The binder covered a largely helical surface of a HEAT repeat domain-containing protein from an unclassified Nitrosopumilus, together with the target's N-terminal loop. Small and hydrophobic side chains made up much of this surface, with charged and polar ones among them. All structures and outcomes below were computed, and none was tested in the laboratory.

Target sequence: MAIHESMVPSELHGADPGIPLVTSVLDDADIAVRGDAFAALVSNENDIAHVLTGCLGSPSSNVRACAILILANRGDCRDIDRILLLEGDPSPAVRECVAGAIGYLGVRDRQDVLVRLLADAHIGVRKGAARALLALRCVTGLSGVMGGDAEMDSLLRELGVVCGDPKA

Starting binder, an 84-residue minibinder: MSKGLLKVFLKDLKKLKEKAKKEGASDEVISLIDEAISLIEDILKSDDEEENKKKLKEVKELIEKIEKKVYIAFNLDILKFFLN

Co-folded model of the target and the binder:
């Protein structure tokens, strides 16, 4: 596990990487290539939001999840609704990324999506939704309160779900 | 592990540190973030593969601790894909 320079084609750093190239590198079998691709796309200084948005339609759940994470990290997604269409994605990893994106981007007017994801079949999605809701509501220094190892129950208590919060 | 990905993590951790300070996070939280930052900076400056592997493991553990203490969008999904 060596630290290396980029293992992806130079076009990935350019002004117009094509969707086929982006898809190939984000779904590469080698985790090192996928990591390099993620980093290159996050750090790309050009307007590539249209390519990343196109990747949200990929048949590969890894590509869909990475596209969400890259868009959120870059702050490029002006239309959060394209990401929110993946709320019902068959991959729980993708649904978890949707929740994370709402929290990371600070999209307070779409907490309705997060409330629905609190009822998701998968614990990882439910935890992601709870953390995102706390992030949207906790803009002050509540980070120390999260020090408990209690899992979902602790997050739900902080959301006030136990105390009859009408949004539960 | 790519240098580019480590630089992304470094940038995200520095951004997280600024936000955590503004929001009144505990000294314990700030110390964890600083430790993760320092380890990544050391990895980027060194070619010692054995030591860097050990430091990467420590970084992963620190990020997991940090994410339990802050709600901000540096999340485990990135770790799942890239820091195994």

Each round made substitutions in the parent sequence, the best design up to that point, and was compared with it.

## Round 1: position 1

M to W at position 1 was predicted to weaken binding. In the binder's opening loop, methionine had rested against target I3 and formed backbone hydrogen bonds with A2 and H4. Tryptophan only grazed I3 and H4, suggesting that its rigid ring disturbed this pairing of chains. The parent sequence was kept.

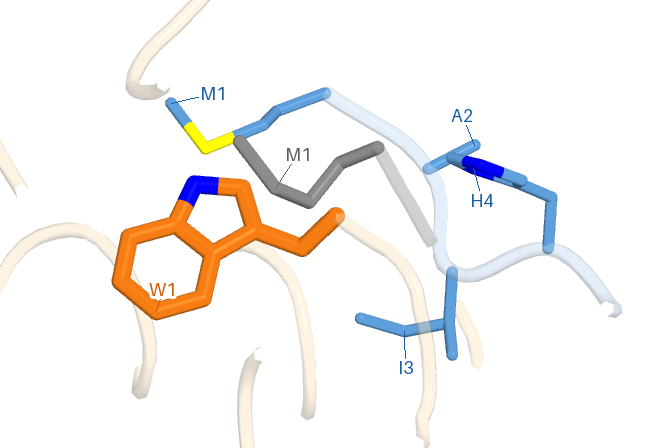
M to W at position 1 beside target M1, A2, I3 and H4, with the old side chain gray, the new one orange and target residues blue. Throughout, dashed lines are the polar contacts of just the one model drawn; some don't hold up in repeat predictions, and the text doesn't count them.

## Round 2: position 23

E to D at position 23 left predicted binding about the same. The glutamate, in helix 1, had no lasting contact with the target, whereas aspartate formed a salt bridge with target R137. That charge pair brought no evident benefit, and the substitution was not retained.

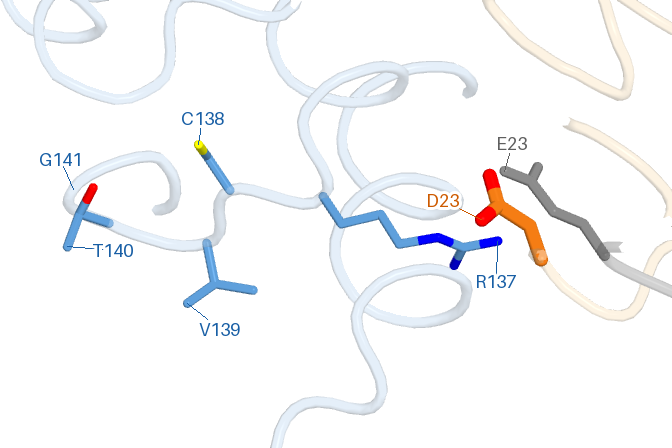
E to D at position 23, with target R137 through G141.

## Round 3: positions 23 and 29

Together, E to Q at position 23 and V to L at position 29 were predicted to weaken binding. Glutamine merely brushed target R137, and neither residue at position 29, in helix 2, engaged the target. Binder Y71 lost contact with target A135, but the local contacts offered little explanation. Both substitutions were dropped.

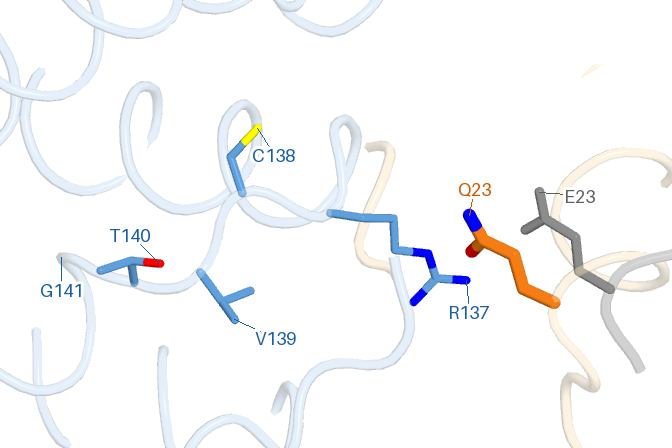
E to Q at position 23, with target R137 through G141.

## Round 4: positions 5 and 75

A large weakening of binding was predicted for L to E at position 5 with N to V at position 75. The variant could not be placed reliably on the target and was discarded. In helix 1, the leucine had covered target G35 and F38, while the asparagine in helix 4 had only skimmed target L69. A charge on that nonpolar patch was a plausible cause, though it was not tested alone.

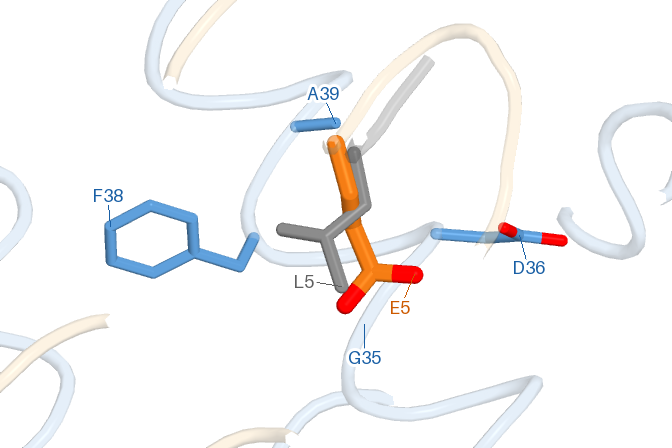
L to E at position 5, with target G35, D36, F38 and A39.

## Round 5: position 78

I to P at position 78 was predicted to strengthen binding. Isoleucine, in helix 4, had touched target F38 and L69, and proline kept only F38, so the contacts did not explain the gain. Proline usually disrupts helices, but here it may have favored a backbone shape that suited the surface. This variant became the parent sequence.

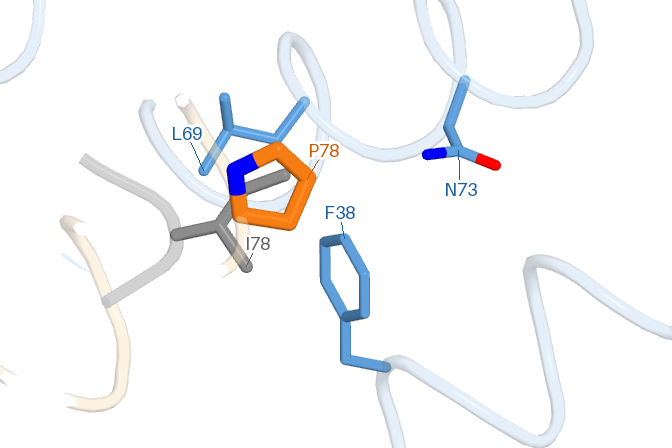
I to P at position 78, with target F38, L69 and N73.

## Round 6: position 72

With I to H at position 72, binding was predicted to weaken. Both side chains, in the loop before helix 4, made only marginal contact with target A135, leaving the reason unclear. The parent sequence kept its isoleucine.

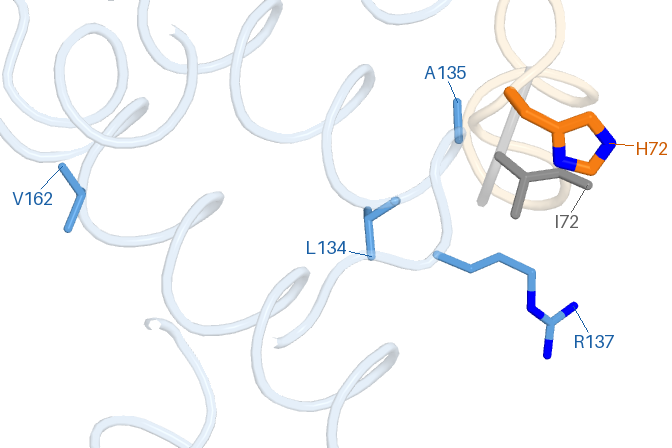
I to H at position 72, with target L134, A135, R137 and V162.

## Round 7: positions 12 and 23

D to N at position 12 and E to Q at position 23 were jointly predicted to weaken binding. Asparagine preserved helix 1's hydrogen bond to target N73. Binder E23 formed a salt bridge with target R137 in this parent sequence, but neutral glutamine only grazed C138 and V139, and the binder moved on the surface. Losing either negative charge could have contributed, and neither substitution was kept.

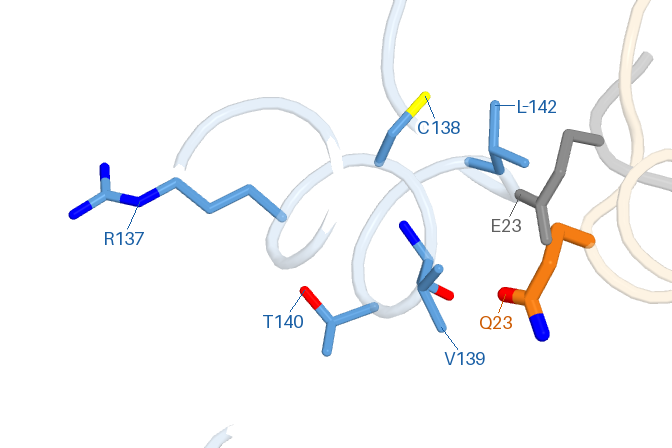
E to Q at position 23, with target R137, C138, V139, T140 and L142.

## Round 8: positions 2 and 80

S to R at position 2, combined with K to R at position 80, was predicted to weaken binding greatly, with no dependable bound arrangement. The serine, in the opening loop, had sat against target H4 and hydrogen bonded to D36. The lysine, in helix 4, had paired with target E96. Arginine preserved the charge at position 80, so crowding at position 2 seemed the likelier, though unproven, cause. The parent sequence stood.

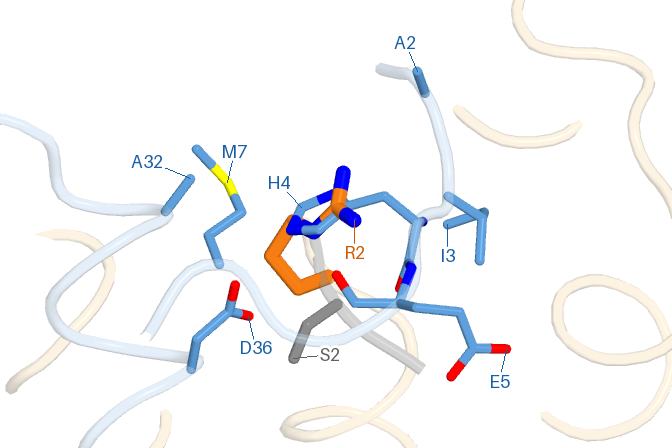
S to R at position 2, laid onto the earlier design's pose, with target A2 through E5, M7, A32 and D36.

## Round 9: position 77

Binding was predicted to strengthen with D to M at position 77. The aspartate in helix 4 had scarcely reached target L69 and G100, and in the starting design it had lain near the like-charged E96. Methionine settled against target L69, E96 and C97, while binder F74 gained contact with target A101. A flexible, nonpolar side chain probably filled this site better without repelling E96. The substitution was carried forward.

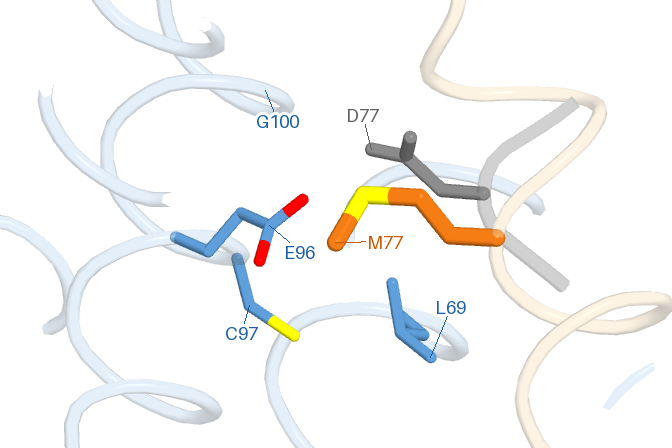
D to M at position 77, with target L69, E96, C97 and G100.

## Round 10: position 82

F to H at position 82 was predicted to weaken binding sharply. Near the end of helix 4, phenylalanine had lain across target R34, G35 and F38, whereas histidine kept R34 and F38 but lost G35. Glycine has no side chain, and the flat patch it left probably suited the larger, nonpolar ring. Phenylalanine stayed.

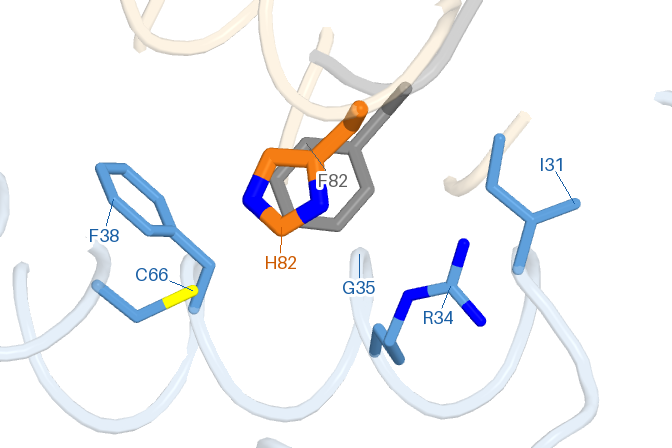
F to H at position 82, with target I31, R34, G35, F38 and C66.

## Round 11: positions 69 and 75

The pairing of K to Y at position 69 with N to L at position 75 was predicted to strengthen binding. Position 69, in helix 3, gave up a salt bridge with target E158 and made no stable replacement, but binder Y71 gained a hydrogen bond to E158. Leucine, like asparagine before it, leaned on target Y104 and may have been a better partner for the aromatic ring. Neither substitution could be credited separately, and both entered the parent sequence.

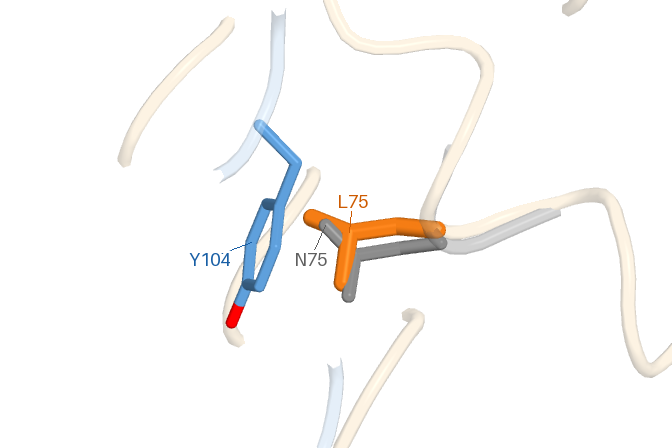
N to L at position 75, with target Y104.

## Round 12: position 68

K to P at position 68 made no appreciable difference to predicted binding. The lysine in helix 3 had skimmed target E151, and proline was similarly loose against R131, L155, E158 and L159. The hydrogen bond to target E158 passed from binder Y71 to binder Y69, apparently an even trade. Lysine was retained.

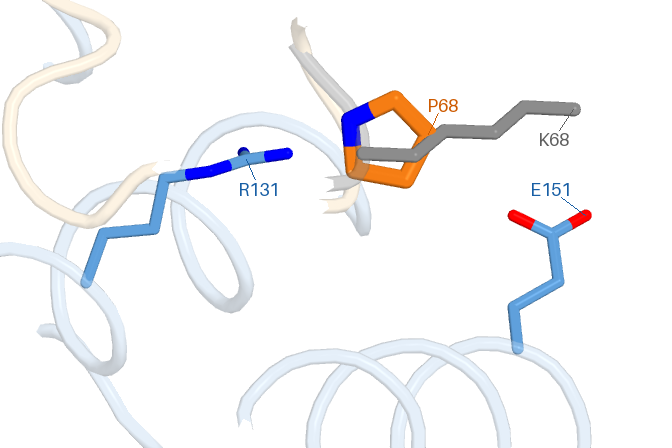
K to P at position 68, with target R131 and E151.

## Round 13: positions 74 and 78

F to K at position 74 plus P to I at position 78 was predicted to weaken binding substantially. From helix 4, phenylalanine had nestled among target L69, A72, G100, A101 and Y104, while lysine reached only N73 and Y104. Position 78 still touched target F38. Vacating the hydrophobic site probably mattered, but this variant also undid the favorable substitution of round 5. It was set aside.

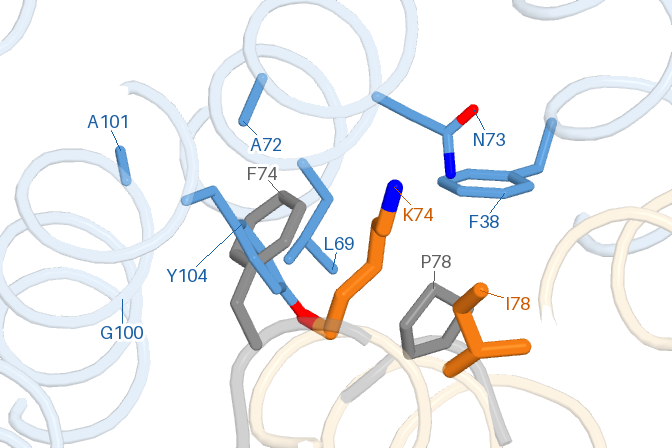
F to K at position 74 and P to I at position 78, with target F38, L69, A72, N73, G100, A101 and Y104.

## Round 14: positions 71 and 78

For Y to F at position 71 with P to F at position 78, the prediction was much weaker binding. The loop tyrosine had contacted target L134 and A135 and hydrogen bonded to E158. Phenylalanine, lacking the hydroxyl, retained only A135. The new ring at position 78 met target F38, as proline had. Losing the hydroxyl, the proline or both could have been responsible, and the parent sequence was unchanged.

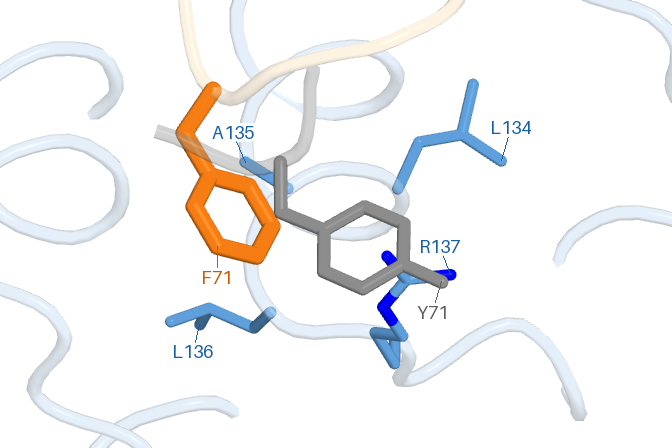
Y to F at position 71, with the old binder laid onto the new pose beside target L134 through R137.

## Round 15: positions 5 and 77

L to P at position 5 and M to Q at position 77 together were predicted to weaken binding. Leucine had spanned target G35 and A39, but proline touched only G35. Glutamine kept target L69 and C97 but lost E96, and was more polar than methionine. The binder shifted and its N-terminal residues lost contacts with target I3 and H4, perhaps because proline altered the start of helix 1. Neither substitution was adopted.

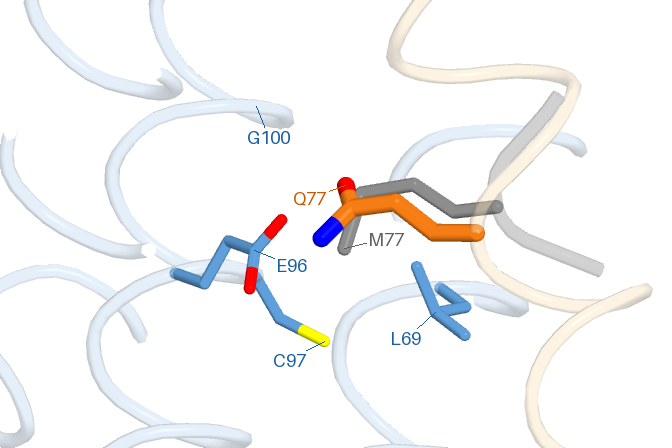
M to Q at position 77, with target L69, E96, C97 and G100.

## Round 16: positions 5 and 68

Combining L to A at position 5 with K to E at position 68 was predicted to weaken binding considerably. Alanine kept target G35 but lost A39, and the binder again moved, shedding contacts with target I3 and H4. The new glutamate grazed target L159 and the like-charged E158. Lost bulk and charge repulsion were both possible causes, and the variant was dropped.

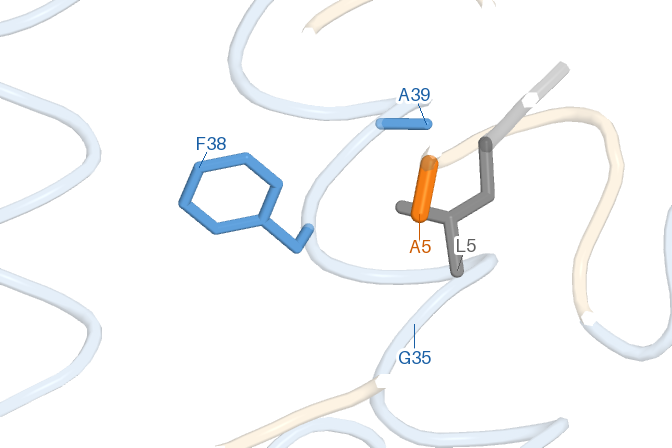
L to A at position 5, with target G35, F38 and A39.

## Round 17: positions 72 and 81

I to H at position 72 alongside F to M at position 81 was predicted to strengthen binding. Histidine kept target A135 but lost Y104. In helix 4, phenylalanine had touched target C66, and methionine reached both C66 and L69. Elsewhere, binder E49 gained a backbone hydrogen bond with target M1, and binder Y71 exchanged target E158 for L159. Since histidine alone had been unfavorable in round 6, the flexible methionine was a plausible source of the gain, but it was never tested alone and the parent sequence had changed since then. Both were kept.

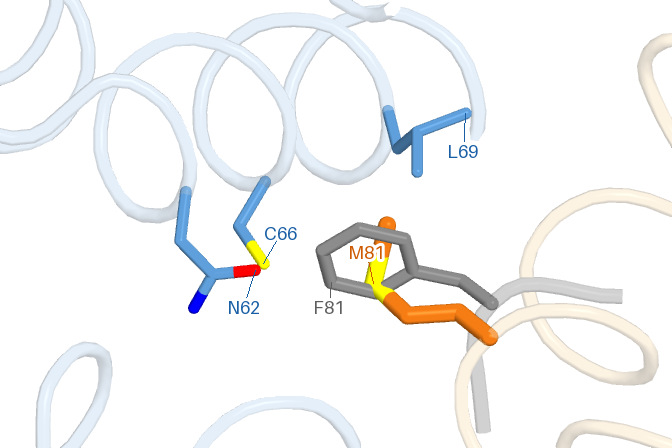
F to M at position 81, with target N62, C66 and L69.

## The resulting design

Round 17 gave the best design overall, with a confidently modelled interface and far stronger predicted binding than the start. It carried the substitutions from rounds 5, 9, 11 and 17.

Final sequence: MSKGLLKVFLKDLKKLKEKAKKEGASDEVISLIDEAISLIEDILKSDDEEENKKKLKEVKELIEKIEKYVYHAFLLMPLKMFLN

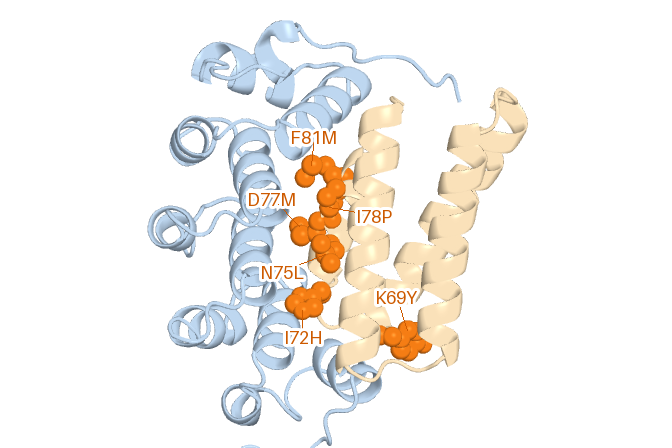
The final complex, with the target pale blue, the binder pale orange and side chains that differ from the start as orange spheres.

## What the target favored

The predictions favored a largely nonpolar face on binder helix 4. F74 occupied the site among target L69, A72, G100, A101 and Y104, methionines at 77 and 81 flanked target L69, and F82 covered target R34, G35 and F38. Single substitutions supported methionine over aspartate at 77, proline over isoleucine at 78 and phenylalanine over histidine at 82. The evidence for F74, L75 and M81 came from paired substitutions.

At the binder's N-terminus, the predictions favored M1 for backbone pairing with the target's first residues and, less certainly, a small S2 beside target D36 and a full-sized hydrophobic L5 over target G35 and A39. Binder Y71 stayed against target L134 and A135, although its hydrogen bond to E158 proved dispensable.

Variants fared worse when they put bulky residues at binder positions 1 or 2, replaced L5, added charge or polarity at hydrophobic sites, or neutralized E23, though most of these included another substitution. Salt bridges alone were a poor guide, as gaining one at position 23 left predicted binding unchanged and a favored variant gave one up at position 69.